# Designing a minibinder against an MliC family protein

The target was an MliC family protein from Paracoccaceae, and the sequence used may represent a single domain. Its binding site was a largely nonpolar stretch of β-strands, bordered by acidic residues on one side and arginines on the other.

Target sequence: MKRVAALMASGALASGAWAQEPATVPLDYQCENGARFALALDRQDDLIYGAILGRPVLLEHVISGSGARYAERDAADRGGRYELWMKGDEAMLNWTTGEDSLTLLSGCRIVE

Starting binder, 66 residues: MDPELKKFMEDFEYVLNIFVEKKISKEKMENFKEIVFKEEDKIVDEELKEELEKIYKKGEKKIEAL

The predicted pose of the binder on its target:
Amino acid sequence: MKRVAALMASGALASGAWAQEPATVPLDYQCENGARFALALDRQDDLIYGAILGRPVLLEHVISGSGARYAERDAADRGGRYELWMKGDEAMLNWTTGEDSLTLLSGCRIVE
Amino acid sequence: MDPELKKFMEDFEYVLNIFVEKKISKEKMENFKEIVFKEEDKIVDEELKEELEKIYKKGEKKIEAL
């Protein structure tokens, strides 16, 4: 009985459920040029999936010094890869080919 | 088949194969499918949806065999 049972009987304290972050978080972005794309953050597996500009994608977490960076696997037969750079409530979408990187969308913010 | 649609189907299958490889839950795979189908609704004919369903079912069987 070291548990939350007594607290959960109270209508004011459904706190157990409130304390947990959802395993999957919608990331619906709209960028400064008006472009939109819909993703989902999987906190448990630490990856992002969805669709970007008509392309089904899965982005894996990449170690970054500032903010969070998620990128598609480096697969030569796909021409390049999307990278999503996230800092605060803003994101930037890059397209990377080998060592070269191009910013495609910037000023992307989550819309609700 | 339209080359852009073929590439879309290949990319869809590519991502599903990563779900299987990483043993990500079927629930998350279904959420991914839902997102992709919602984005495709703007253009989609029924034949494309049927082909995507076949691709999805193949991925689903692979993850269930794990």

Two binder helices covered target Y49, P56 and L58 at the center of the site. At its edges, binder K28 paired with target D42 and D45, while binder D11 and E21 paired with target R78 and R73, respectively.

All structures and binding outcomes described here were computed, not measured. Each design was made from, and compared with, the best one so far, called the reference. Mutated positions always belong to the binder.

## The central strands and their neighbors

Design 1 changed F to Y at position 8, V to M at position 15 and E to P at position 21. Predicted binding was much weaker. Binder V15 had rested on target P56, V57 and L58, and E21 had paired with target R73. Methionine may have crowded the strand, or proline disturbed the helix, but no reliable model of the complex emerged.

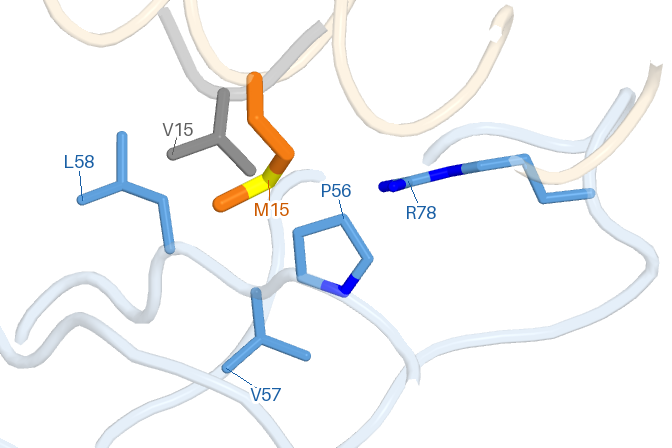
V to M at position 15 is shown near target P56, V57 and L58, with the old side chain gray, the new one orange and target residues blue. These views use one predicted model apiece and draw its polar contacts as dashes; only those that persist from model to model count as bonds in the text.

Design 2 combined F to M at position 19, N to I at position 31 and E to A at position 40. Predicted binding was stronger, and this design became the reference. Binder M19 preserved the packing against target Y49 and L58. Position 31 exchanged a hydrogen bond with target Y49 for packing on target T24, while position 40 had no lasting contact in either form. The new nonpolar contact may have helped, although no mutation was tested alone.

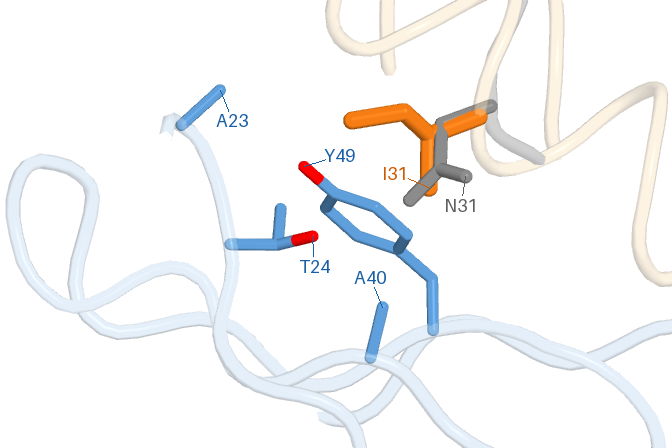
N to I at position 31 is shown with target A23, T24, A40 and Y49.

Design 3 introduced V to R at position 15, I to Q at position 18 and E to I at position 27. Together they were predicted to destabilize the complex greatly, and the binder could not be placed with confidence. Binder V15 and I18 had both covered target L58, a hydrophobic surface probably ill suited to charged or polar replacements.

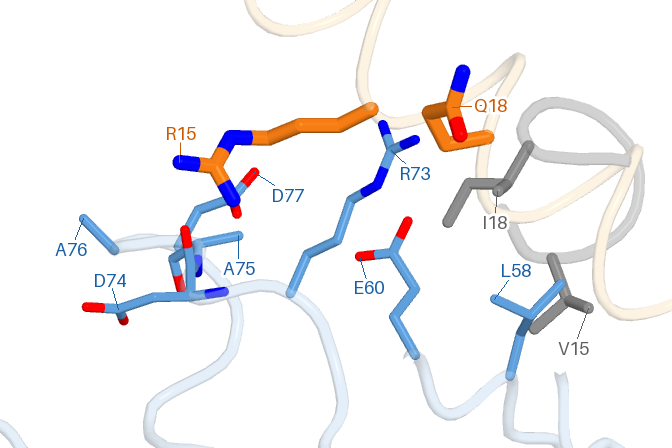
V to R at position 15 and I to Q at position 18 are overlaid on the reference pose near target L58, E60 and R73.

In design 4, F became Y at position 8, I became V at position 18 and K became L at position 28. Predicted binding weakened sharply. Binder Y8 kept the old contacts, but the shorter V18 no longer reached target R73. Binder L28 lost the salt bridges to target D42 and D45 and the hydrogen bond to target Q44, plausibly a substantial cost.

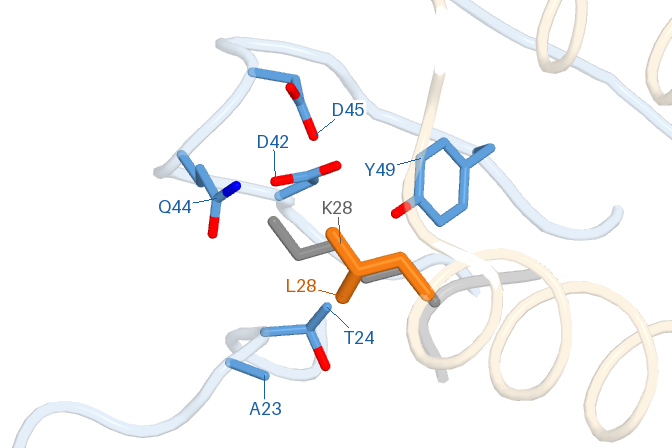
K to L at position 28 is shown with target A23, D42, Q44 and D45.

Design 5 carried M to L at position 19, I to K at position 31 and E to H at position 39, and its predicted binding was far weaker. Binder L19 still met target Y49 and L58, but K31 only grazed target T24 and A40, and position 39 shifted from target A51 to G54. Replacing a packed isoleucine with a loosely held charge may have contributed.

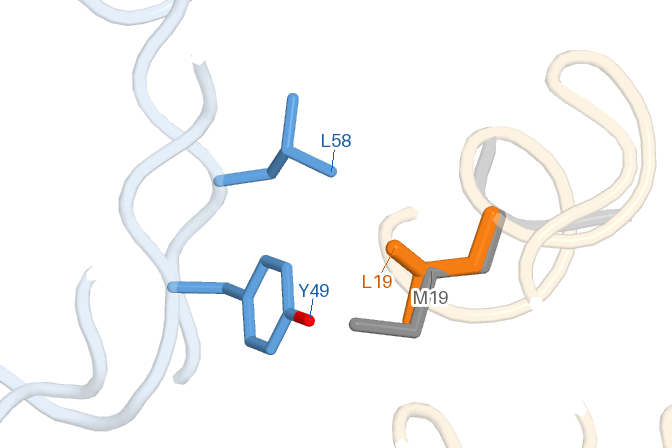
M to L at position 19 is shown beside target Y49 and L58.

Design 6 changed M to V at position 19, E to D at position 21 and F to P at position 32. The prediction was severe destabilization, with no dependable binding geometry. Binder F32 had spanned target Y49, G50 and P56. Proline lacks both that aromatic ring and the backbone NH used in helical hydrogen bonding, making it a likely contributor.

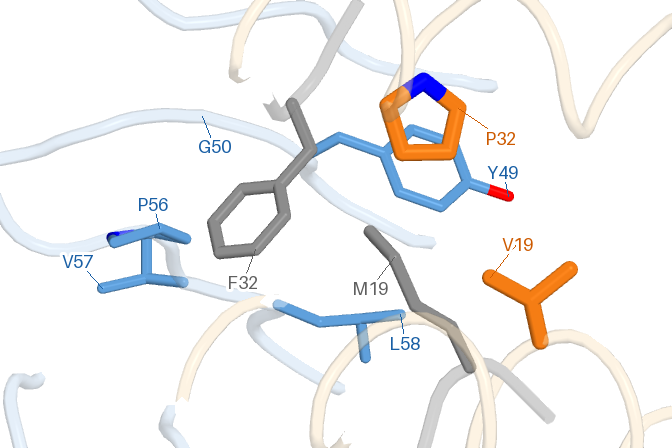
F to P at position 32 and M to V at position 19 are shown with target Y49, G50, P56 and L58.

## The charged borders and adjacent packing

Design 7 combined K to R at position 7, I to Y at position 18 and E to K at position 27. Predicted binding was essentially unchanged, so the reference stayed. Binder Y18 retained target L58 and R73 and added a hydrogen bond to target E60. Binder K22, however, stopped packing on target L47 and E60, perhaps offsetting that gain.

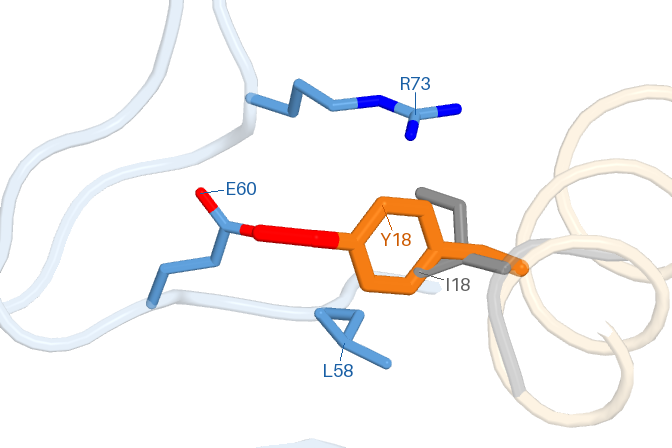
I to Y at position 18 is shown with target L58, E60 and R73.

Design 8 changed K to Q at position 7, I to V at position 24 and V to G at position 44. These mutations were predicted to stabilize the complex, and all were carried forward in the new reference. Binder K7 had sat near the positive charges of target R55 and R78, so neutral glutamine may have relieved repulsion without making a steady contact itself. In the binder's loops, V24 only brushed target D45 and L47, where isoleucine had packed, and position 44 remained without a steady partner.

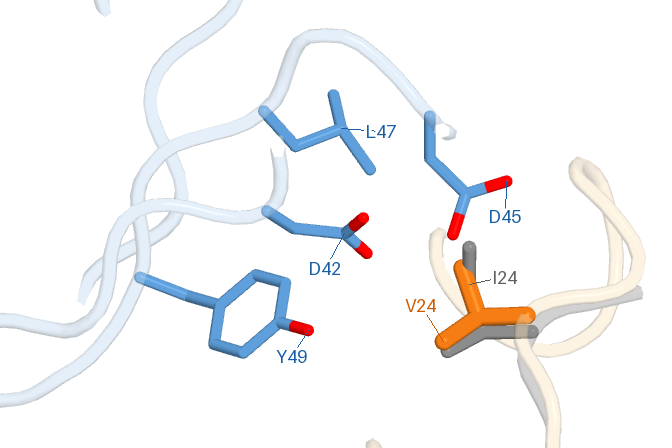
I to V at position 24 is shown with target D42, D45, L47 and Y49.

Design 9 introduced K to Y at position 28, I to F at position 35 and E to T at position 39. Predicted binding was much weaker. Both aromatic rings reached additional target residues, but binder Y28 could not form the salt bridges to target D42 and D45, and T39 scarcely reached target A51. Binder D11 also lost a salt bridge to target R55. Extra packing apparently could not compensate.

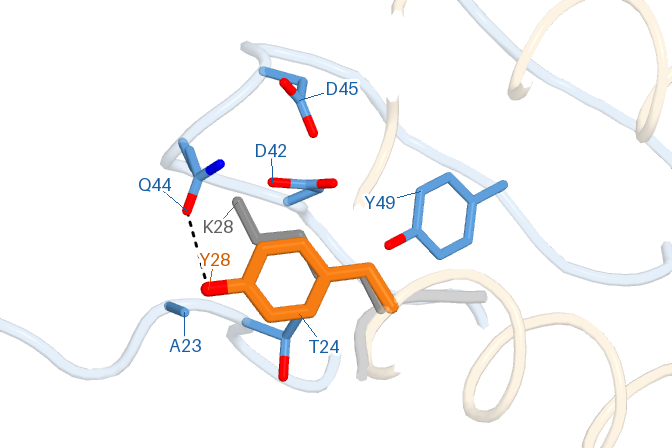
K to Y at position 28 is shown with target T24, D42, Q44 and D45.

In design 10, M returned to F at position 19, K became R at position 22 and I became L at position 35. Predicted stability held level, and the mutations were not retained. Each largely preserved an existing role: binder F19 covered target Y49 and L58, R22 paired with target E60, and L35 stayed on target G50 while trading target A38 for L39 and A40. New hydrogen bonds to the target backbone brought no evident advantage.

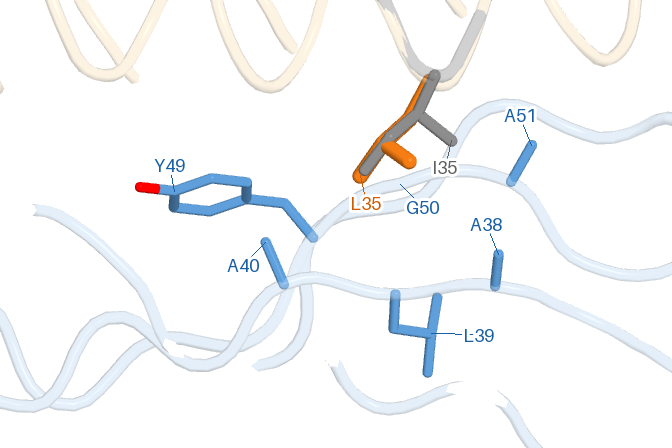
I to L at position 35 is shown with target A38, L39, A40 and G50.

Design 11 changed Y to Q at position 14, M to A at position 19 and E to Y at position 39. Predicted binding was weaker. Binder Q14 made only glancing contact with target R78, and the small A19 lost target Y49 and most of its hold on target L58. These losses probably outweighed added packing by binder Y39 on target G54 and binder M29 on target Y49.

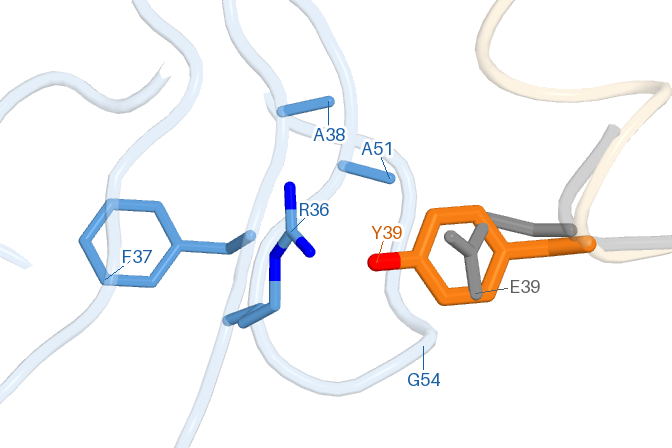
E to Y at position 39 is shown near target A38, A51 and G54.

## The surface from target P56 to the arginines

Design 12 combined F to R at position 12, K to E at position 22 and I to L at position 35. The complex was predicted to be far less stable, and its arrangement was uncertain. In the reference pose, binder R12 would put a charge against nonpolar target P56, and binder E22 would face the like charge of target E60. Both seem likelier causes than binder L35, which design 10 had accommodated.

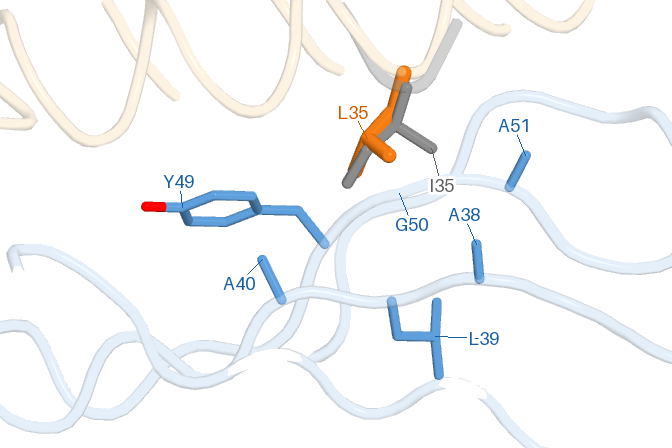
I to L at position 35 is overlaid on the reference pose near target A38, L39, A40 and G50.

Design 13 carried D to E at position 11, F to L at position 12 and I to L at position 18. Predicted binding fell steeply. Binder E11 kept the salt bridges to target R55 and R78 but approached negatively charged target E72. Binder L12 still touched target P56, whereas binder V36 no longer did, and L18 lost target R73. Even these chemically conservative mutations may have loosened the fit.

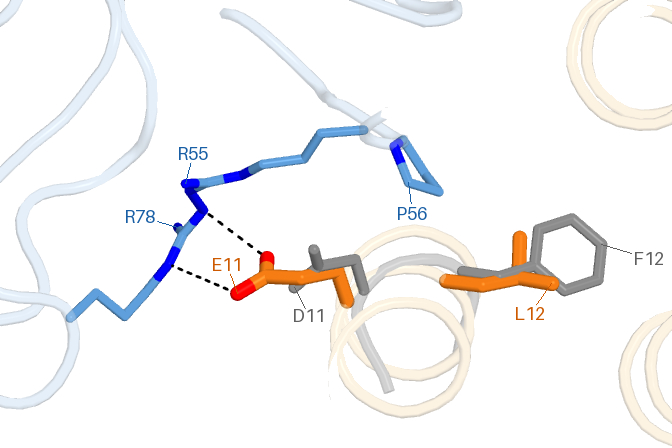
D to E at position 11 and F to L at position 12 are shown with target R55, P56 and R78.

Design 14 changed F to M at position 8, D to E at position 11 and E to T at position 21. Predicted binding was comparable, and the reference stood. Binder M8 lost target G54 but kept target P56, E11 maintained its salt bridges, and T21 gave up the pairing with target R73. That pairing therefore appeared dispensable here, and binder E11 alone seemed unlikely to explain design 13.

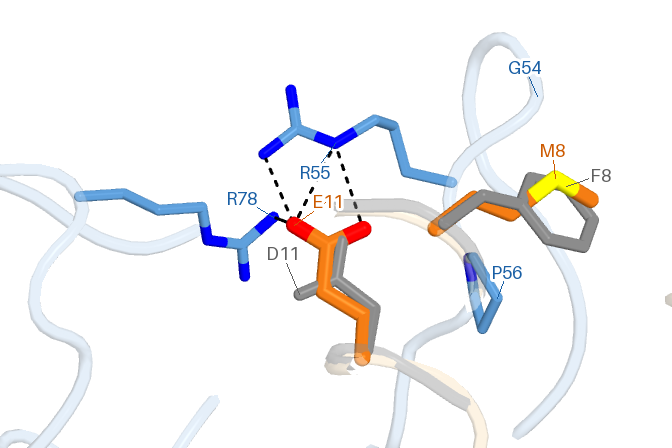
D to E at position 11 and F to M at position 8 are shown with target G54, R55, P56 and R78.

Design 15, with F to W at position 8, Y to I at position 14 and I to L at position 35, was predicted to destabilize the complex. Binder W8 gained a hydrogen bond to the backbone of target G54, but I14 lost target R78, and binder E39 left target A51. As in design 11, disengaging position 14 from the arginine may have been costly.

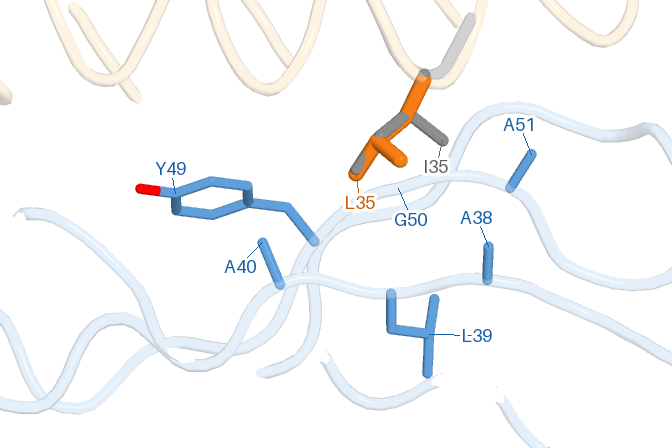
I to L at position 35 is shown with target A38, L39, G50 and A51.

Design 16 introduced F to I at position 8, I to W at position 18 and M to I at position 19. Predicted binding was far weaker. Binder W18 added contact with target E60, but I8 lost target G54, and I19 lost target Y49 while hardly reaching target L58. A β-branched side chain at position 19 may have lacked the reach of methionine or phenylalanine.

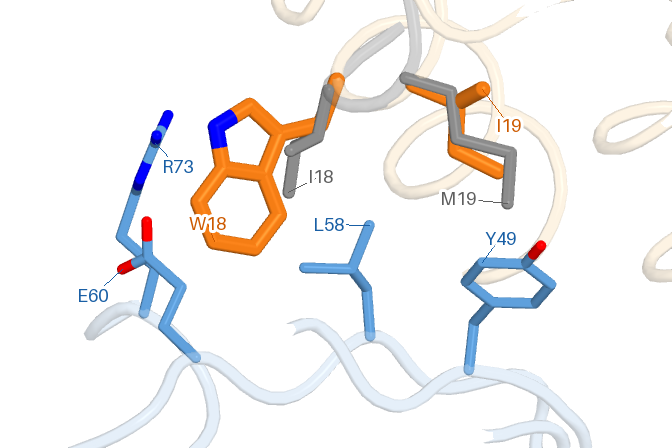
I to W at position 18 and M to I at position 19 are shown with target Y49, L58, E60 and R73.

Design 17 changed Y to E at position 14, V to G at position 15 and E to A at position 27. Predicted binding was about the same, and the reference was kept. Binder G15 surrendered most of the packing on target V57 and L58, and A27 lost target A23. Binder E14 replaced packing on target R78 with a salt bridge, which may have compensated.

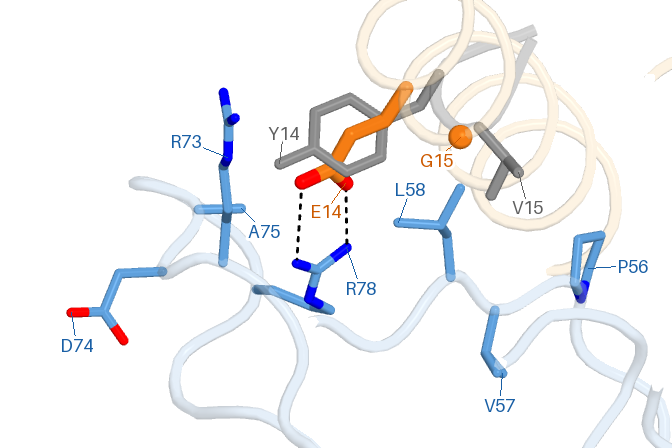
Y to E at position 14 and V to G at position 15 are shown with target V57, L58 and R78.

## The interface as a whole

Design 8 was the best overall, with much stronger predicted binding than the starting binder and a confidently modelled interface. It held M19, I31 and A40 from design 2, together with its own Q7, V24 and G44.

Final sequence: MDPELKQFMEDFEYVLNIMVEKKVSKEKMEIFKEIVFKEADKIGDEELKEELEKIYKKGEKKIEAL

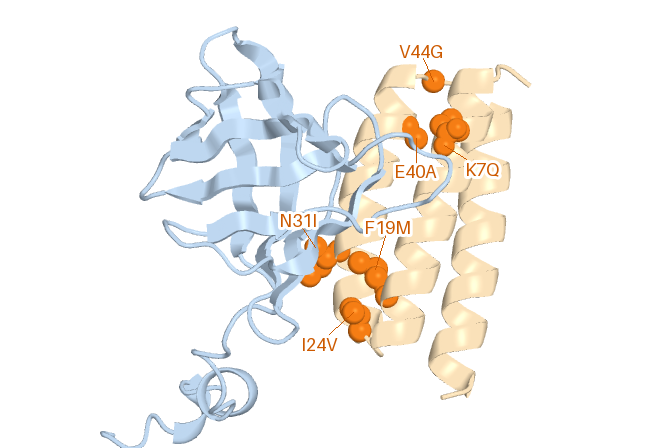
The final complex is shown with the target pale blue, the binder pale orange and side chains that differ from the start as orange spheres.

Because mutations came in groups, preferences at individual positions remained inferences. The predictions favored a hydrophobic center, with binder F8, F12 and F32 around target P56, I or Y at position 18 reaching target L58 and R73, and M or F at position 19 spanning target Y49 and L58. Isoleucine at position 31 and I or L at position 35 extended this surface.

At the borders, the predictions favored complementary charges: binder K28 against target D42 and D45, K or R at position 22 against target E60, and an acid at position 11 against target R55 and R78. They also favored neutral Q at position 7, and Y or E at position 14 to engage target R78. They argued against proline within the helices, arginine at positions 12 or 15, small or β-branched residues at position 19, and giving up the positive charge at positions 22 or 28.